Client: What surface of the target does this binder cover? The target is a CYTH domain-containing protein from Bacillales, and the design is a 72-residue minibinder.

Target: MGRNQLGGVTMGKYAKHNNKIYSVNIRNDKYRLKSKEQENGFKELIDLGGNVHHDIFIKEVTLDEIDFLFELRHRIIYKGKEYEAFSIGELVIDDGKITLFSSDYKDYESNGFEKKEQFVFTKEVSIYEIDALVEIMEPILEFFNFPEERKVIPSNQVKEYLGNFS

Starting binder: MLTKEDLIKIQSELFSVVKNAKGEEDLLEKTLKVLRKYMGDKKVSYKILEKILEEGGIDPGDIVFWLEDNNQ

In silico complex, binder last:
């Protein structure tokens, strides 16, 4: 299997384990990896109501089983300005749109952002309208001494970047 | 205070939201609506939603774990 396990890129925490990168939930020194596919050591998610989810697979690992741990964030350069964005990969790929966040009143007044609450302004934009997507990888916890990395993805590569990591 | 029954219902409703959402903004608005239904409009803001999604992405399981931890 030569393909990267990641389906799309989302903000959140990630762990490298057995040469693959998984989204990870961290609670009380427990590390819970998530996968869209059945893999060795992964089991289908059983929710609080006892329902089995056949499209979500979970593996609990210890810290010493994790080779690298980082937080992934996306920022969007839109009309020359950098914005925070939620980047839920599957939905962005399917819809072709991404939601920008701003706390700048000028964006609400003059740049078409909607006010959602005080100091929270949003705008849904096409991924084809942006200048670039900026990937920010920040090592966390035991890996805090590693440098933060920034990678700029030009607009014409954003859909491929979000959809394919193989 | 959220009861265990509330948490089960929230998780179930969030799985339905994730499955049926029509784009990212729709997902965020519907997720917020579910949380406010059980917690009250004034207790759940976009800032709290952002924190929840940062810790677990959009996974309903992780959202409920965050709620459980913050329910004291």
């Amino acid at each position: 299997m030569g393909r990267n396990q990641l389906g799309g890129v989302t903000m959140g925490k990630y762990a490298k384990h057995n040469n693959k990168i998984y989204s990870v939930n961290i609670r009380n020194d427990k590390y819970r990896l998530k996968s869209k596919e059945q893999e060795n050591g992964f089991k289908e998610l059983i929710d609080l109501g006892g329902n089995v989810h056949h499209d979500i697979f979970i593996k609990e690992v210890t810290l010493d089983e994790i080779d690298f741990l980082f937080e992934l964030r996306h920022r969007i350069i839109y009309k020359g300005k950098e914005y925070e964005a939620f980047s839920i990969g599957e939905l962005v790929i399917d819809d072709g749109k991404i939601t920008l966040f701003s706390s700048d009143y000028k964006d609400y007044e003059s740049n078409g952002f909607e006010k959602k609450e005080q100091f929270v302004f949003t705008k849904e934009v096409s991924i084809y309208e942006i200048d670039a997507l900026v990937e920010i990888m920040e090592p966390i916890l035991e890996f805090f001494n590693f440098p933060e990395e920034r990678k700029v993805i030009p607009s014409n590569q954003v859909k491929e970047y979000l959809g394919n990591f193989s | 205070m959220l009861t265990k029954e509330d948490l089960i219902k929230i998780q179930s409703e969030l799985f339905s939201v994730v499955k049926n959402a029509k784009g990212e903004e729709d997902l965020l608005e519907k997720t917020l609506k579910v949380l406010r239904k059980y917690m009250g409009d004034k207790k759940v803001s976009y800032k709290i939603l952002e924190k929840i999604l940062e810790e677990g992405g959009i996974d309903p399981g992780d959202i409920v774990f965050w709620l459980e931890d913050n329910n004291q």

Consultant: It covers hydrophobic patches around the target's Leu48, Phe86 and Phe101, along with its positively charged Arg27, Lys34 and Lys116. All structures and outcomes here are computed predictions rather than measurements, so real binding may differ.

Client: What does changing the binder's aspartate 69 to histidine do in the first round?

Consultant: It is predicted to impair binding severely. Asp69, in helix 4, forms a salt bridge with the target's Arg27, and the variant has no reliable bound position. Histidine is mostly neutral and probably cannot replace that charge pairing.

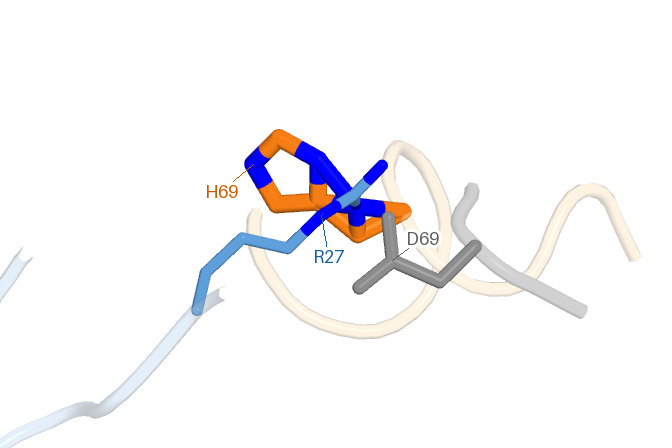
Aspartate 69 to histidine beside target Arg27, with the old side chain gray, the new one orange and target residues blue. Here and below, any dashes link polar atoms that lie close in one sampled model; some don't hold up in repeat predictions, and the text doesn't count them.

Client: What about serine 16 to glutamate with phenylalanine 65 to tyrosine?

Consultant: The modelled interface deteriorates sharply. The binder's Ser16 has no consistent partner, while its Phe65 rests against target Arg27 and Arg32. The variant cannot be placed with confidence, and neither mutation can be blamed separately.

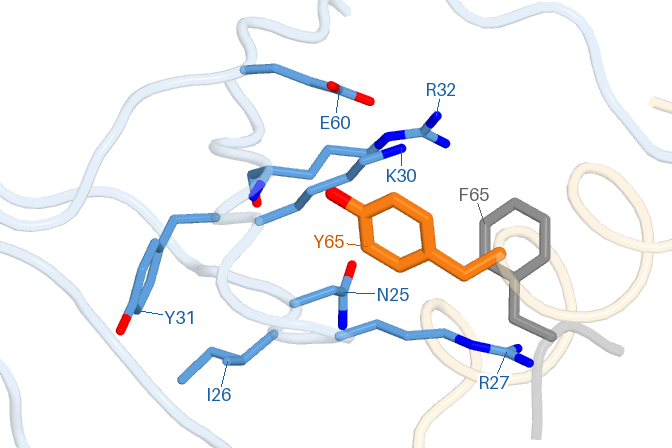
Phenylalanine 65 to tyrosine, with target residues including Asn25, Arg27 and Arg32.

Client: And lysine 47 to tyrosine with glutamate 68 to leucine?

Consultant: Predicted affinity is far lower. The binder's Lys47 lies against target Val120, and its Glu68 pairs with target Arg27. No dependable arrangement emerges afterward. Removing the acid is a plausible cause, though the bulky tyrosine could contribute.

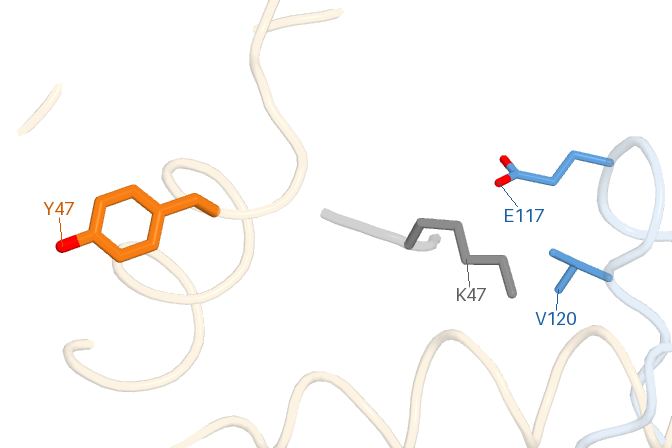
Lysine 47 to tyrosine, overlaid on the earlier pose, near target Glu117 and Val120.

Client: How does tyrosine 46 to arginine fare?

Consultant: That variant is much less likely to bind, by the model. Tyr46, in helix 3, nestles among target Phe101, Lys116, Glu117 and Val120. Arginine leaves the docking uncertain, perhaps because it trades an aromatic ring for a positive charge beside that lysine.

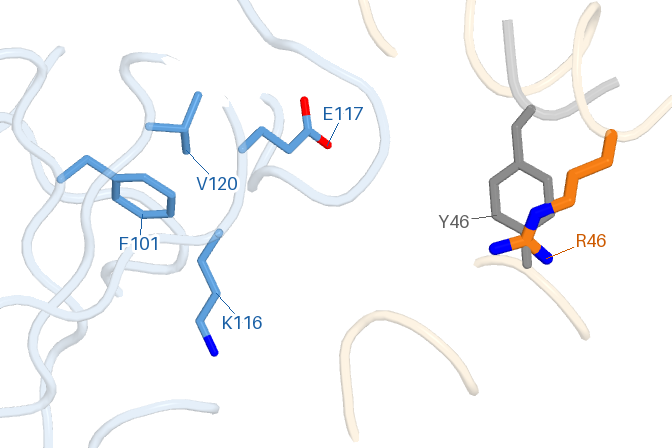
Tyrosine 46 to arginine among target Phe101, Lys116, Glu117 and Val120.

Client: What happens with glutamate 25 to methionine?

Consultant: The modelled interface improves, making this the current lead. Glu25, in helix 2, pairs with target Lys116 but sits near the target's acidic Glu114 and Glu124. Methionine instead packs against target Thr99 and Glu124, so relief from repulsion may outweigh the lost bridge. Target Glu117 also gains a hydrogen bond with the binder's Lys47 backbone and loses a salt bridge with binder Arg36.

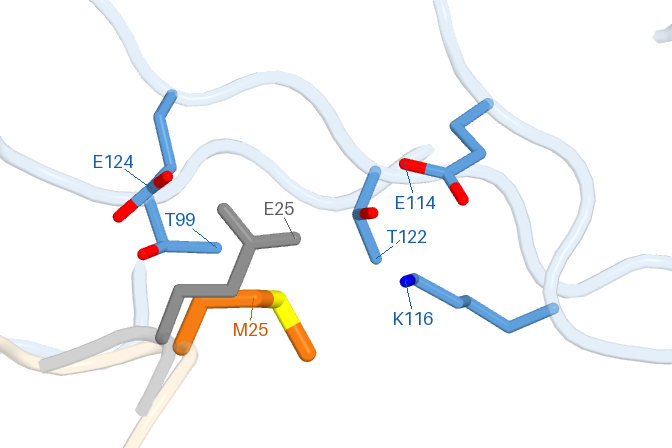
Glutamate 25 to methionine near target Thr99, Glu114, Lys116 and Glu124.

Client: From there, what does lysine 19 to leucine do?

Consultant: Predicted affinity falls far below the current lead's. Lys19, in helix 1, touches target Gly2 and Arg3, with a backbone hydrogen bond to the latter. Leucine could in principle keep that bond, so the contacts do not readily explain why no convincing complex emerges.

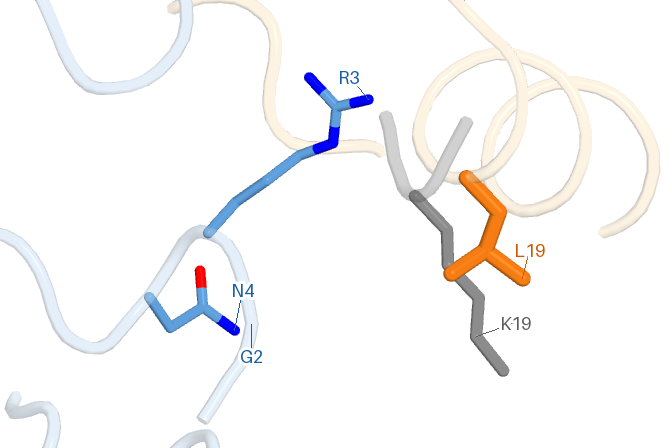
Lysine 19 to leucine beside target Gly2, Arg3 and Asn4.

Client: And leucine 7 to phenylalanine?

Consultant: This mutation is predicted to impair binding greatly. The binder's Leu7 only grazes target Leu48, yet phenylalanine leaves the binder without a trustworthy placement. The larger ring might crowd its surroundings, but that is conjecture.

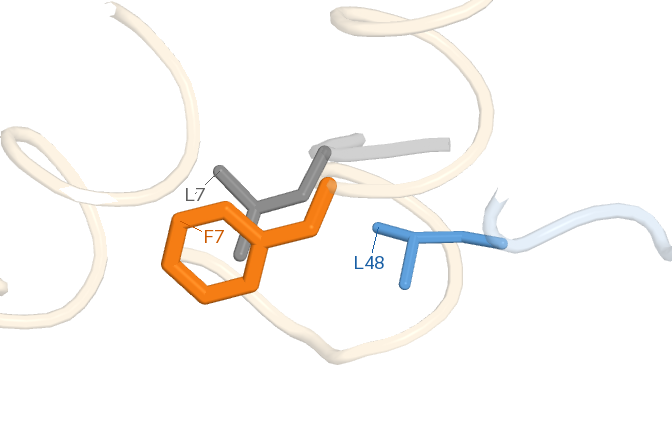
Leucine 7 to phenylalanine near target Leu48.

Client: What comes of methionine 25 to glycine?

Consultant: Predicted affinity is about unchanged, and the current lead keeps methionine. Glycine hardly reaches target Thr99 and Glu124. Binder Ile58 also loses contact with target Ile88, and binder Asp62 its hydrogen bond to target Asn25. This tolerance suggests that removing glutamate matters more than adding methionine's packing.

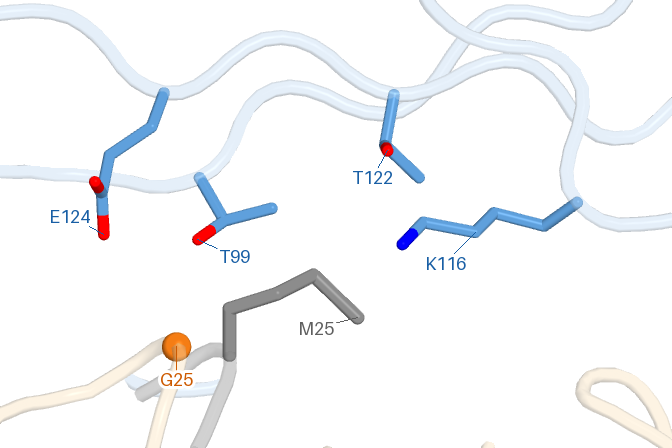
Methionine 25 to glycine near target Thr99, Lys116, Thr122 and Glu124.

Client: How about glutamine 11 to lysine?

Consultant: By the model, the design becomes far less likely to bind. Gln11, in helix 1, leans on target Leu48 and hydrogen-bonds to its backbone. With lysine there is no well-defined complex, possibly because its side chain cannot accept a hydrogen bond.

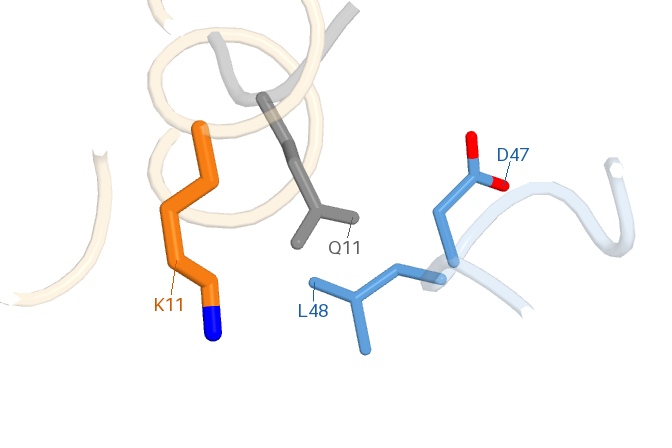
Glutamine 11 to lysine, overlaid on the earlier pose, beside target Asp47 and Leu48.

Client: What about a round combining glutamate 29 to aspartate with phenylalanine 65 to tyrosine?

Consultant: Together they are predicted to improve binding, and both join the current lead. The binder's Asp29 keeps the salt bridge to target Lys116, while its Tyr65 stays against target Arg27 and Arg32 and also reaches Leu48. Binder Val18 gains contact with target Gln5. Neither mutation earns sole credit, but tyrosine's earlier setback may reflect the accompanying Glu16 or the different background.

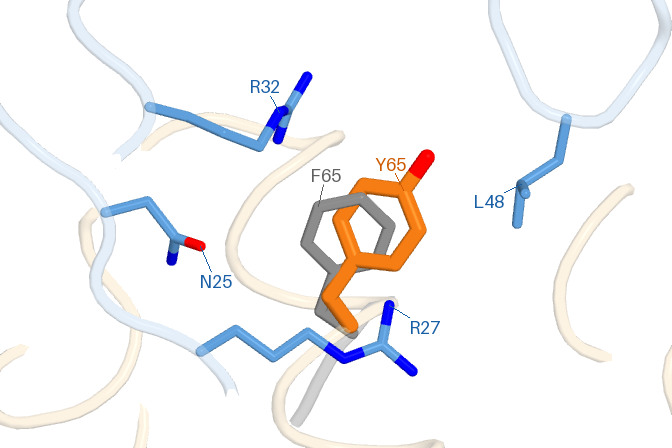
Phenylalanine 65 to tyrosine among target Asn25, Arg27, Arg32 and Leu48.

Client: And glutamine 11 to glutamate?

Consultant: Predicted affinity is higher, so this carries forward too. Glutamate retains the packing and backbone hydrogen bond at target Leu48 and adds contact with target Asp47, despite their like charges. It is a strong hydrogen-bond acceptor, which could explain the contrast with lysine.

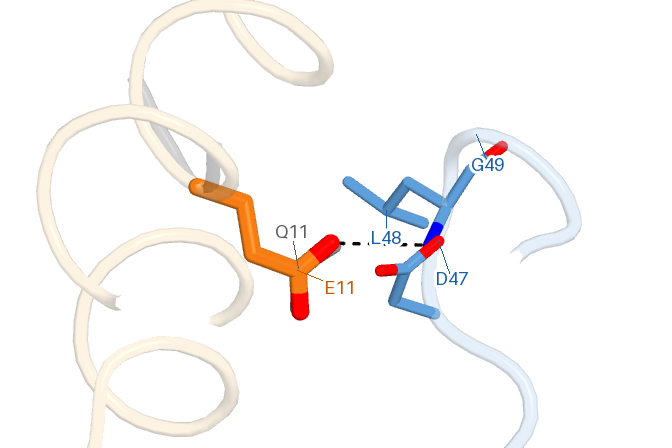
Glutamine 11 to glutamate beside target Asp47, Leu48 and Gly49.

Client: What follows from arginine 36 to lysine with aspartate 62 to leucine?

Consultant: The modelled interface deteriorates badly. Asp62, in helix 4, hydrogen-bonds to target Asn25 and forms salt bridges with target Arg32 and Lys34, whereas leucine merely brushes Asn25. Binder position 36 loses a faint contact with target Glu117. Losing the polar network is a likely cause, but the two effects are not separated.

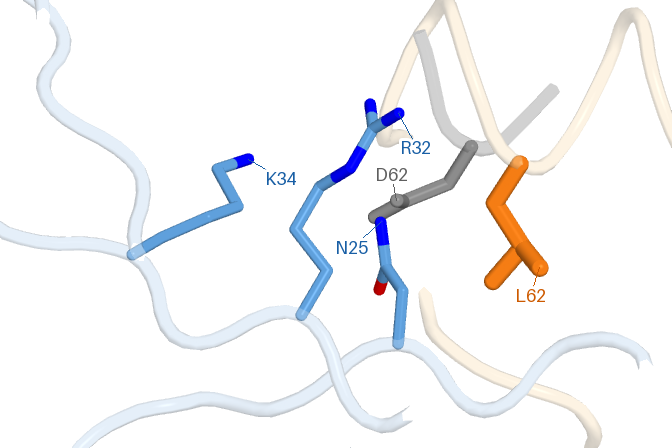
Aspartate 62 to leucine near target Asn25, Arg32 and Lys34.

Client: What does arginine 36 to valine do alone?

Consultant: It leaves predicted affinity much lower. Although binder Arg36 scarcely meets target Glu117, valine has no stable contact and the binder shifts, its Glu24 losing hydrogen bonds to target Ile88 and Thr99. Valine is a poor helix former and might unsettle helix 2. Arginine may also matter indirectly, including in the previous round.

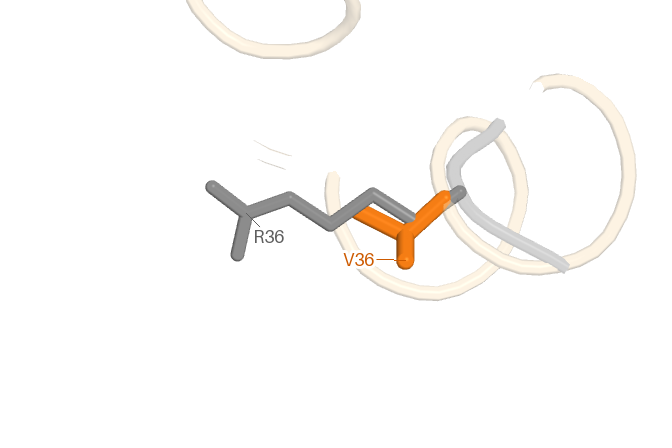
Arginine 36 to valine, with the old binder overlaid on the new pose and no target residue close enough to draw.

Client: And lysine 22 to leucine?

Consultant: This design is far less likely to bind, by the model. Either residue in this binder loop only skims target Asp95, so local contacts offer no explanation. Farther away, some contacts form, but binder Gly56 loses its hydrogen bond to target Asn25 and binder Ile58 leaves target Thr10.

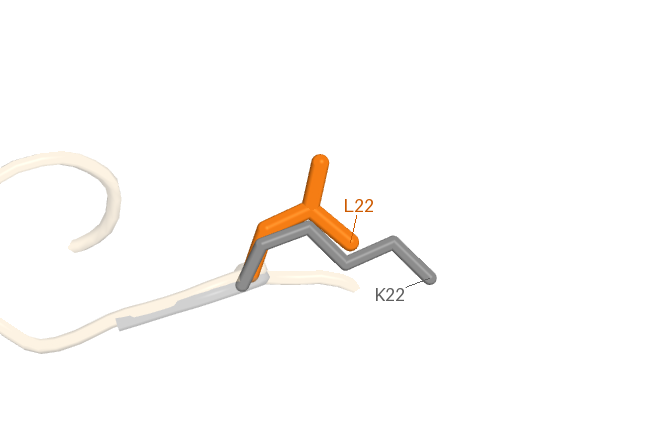
Lysine 22 to leucine, with no target residue near enough to show.

Client: How do valine 18 to leucine and leucine 53 to serine fare together?

Consultant: They are predicted to impair binding. Binder position 18 loses its contact with target Leu6. The binder's Ser53 still touches target Phe86 and adds a hydrogen bond to the backbone of target Met11, but binder Lys47 and Gly56 lose backbone hydrogen bonds. Either mutation could be responsible.

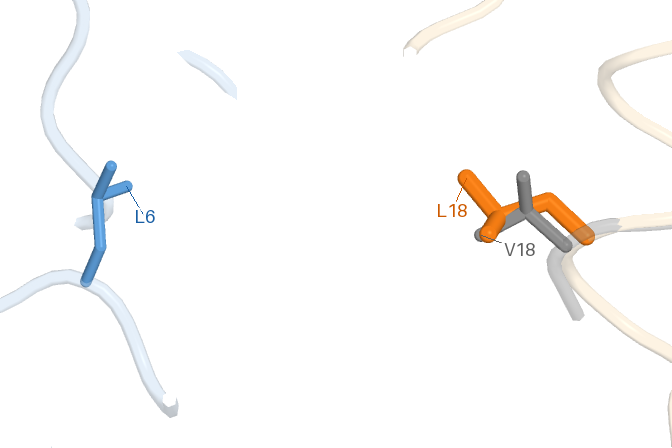
Valine 18 to leucine near target Leu6.

Client: What about isoleucine 8 to leucine?

Consultant: The modelled interface deteriorates. Both side chains sit against target Leu48 and Gly49, so the cost may be indirect: binder Tyr65 loses its packing and hydrogen bond with target Arg32, and binder Glu54 approaches the similarly charged target Glu71.

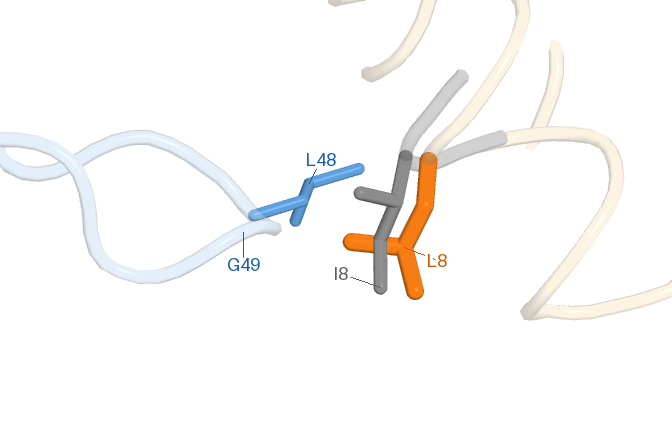
Isoleucine 8 to leucine beside target Leu48 and Gly49.

Client: And glutamate 11 to aspartate with isoleucine 58 to tyrosine?

Consultant: Predicted affinity is far lower. The binder's shorter Asp11 keeps the hydrogen bond but stops packing against target Asp47 and Leu48. Its Tyr58 exchanges contacts with target Leu6 and Thr10 for a hydrogen bond to the backbone of target Phe86. Lost packing at either site could account for the result.

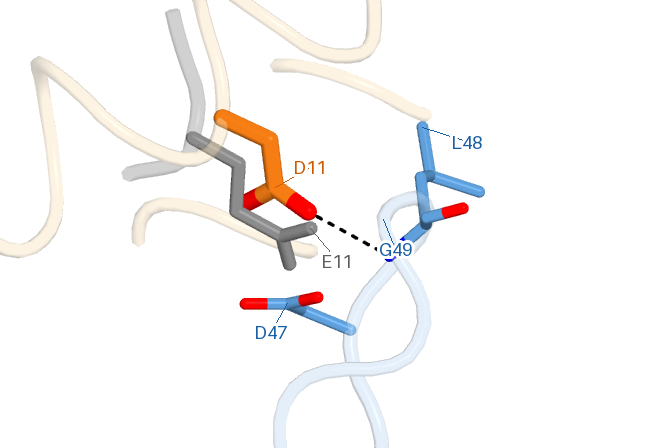
Glutamate 11 to aspartate beside target Asp47, Leu48 and Gly49.

Client: Which design is best overall?

Consultant: The one carrying glutamine 11 to glutamate, glutamate 25 to methionine, glutamate 29 to aspartate and phenylalanine 65 to tyrosine. Its interface is modelled confidently, and its predicted affinity is far higher than at the start.

Final binder: MLTKEDLIKIESELFSVVKNAKGEMDLLDKTLKVLRKYMGDKKVSYKILEKILEEGGIDPGDIVYWLEDNNQ

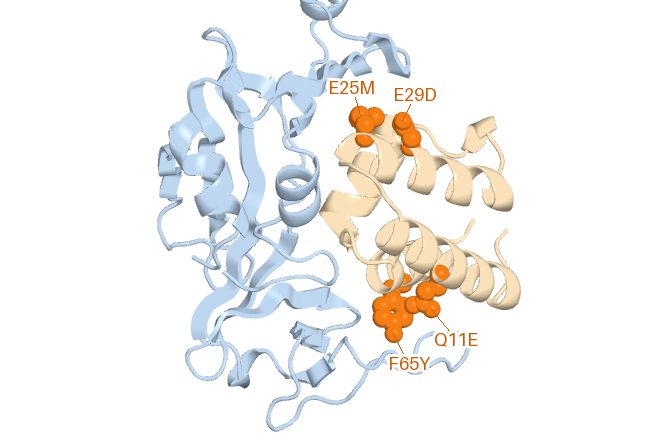
The final complex, with the target pale blue, the binder pale orange and side chains that differ from the start as orange spheres.

Client: So what does this target want from a binder?

Consultant: The predictions favor acids at binder positions 59, 62, 68 and 69, facing target Arg27, Arg32 and Lys34, and another at 29 for target Lys116. They favor aromatic rings at binder positions 46 and 65, and glutamates at 11 and 24 that hydrogen-bond to the target backbone. Hydrophobic contacts complete the interface: binder Ile8 on target Leu48, binder Leu28 and Leu53 on target Phe86, and binder Val18 and Ile58 on target Leu6.

The predictions argue against an acid at binder position 25, lysine at 11, arginine at 46, or stripping acids from helix 4. Sparse contact is no guarantee that a position is free to change, since replacing the binder's Leu7, Lys22 or Arg36 sharply lowers predicted affinity.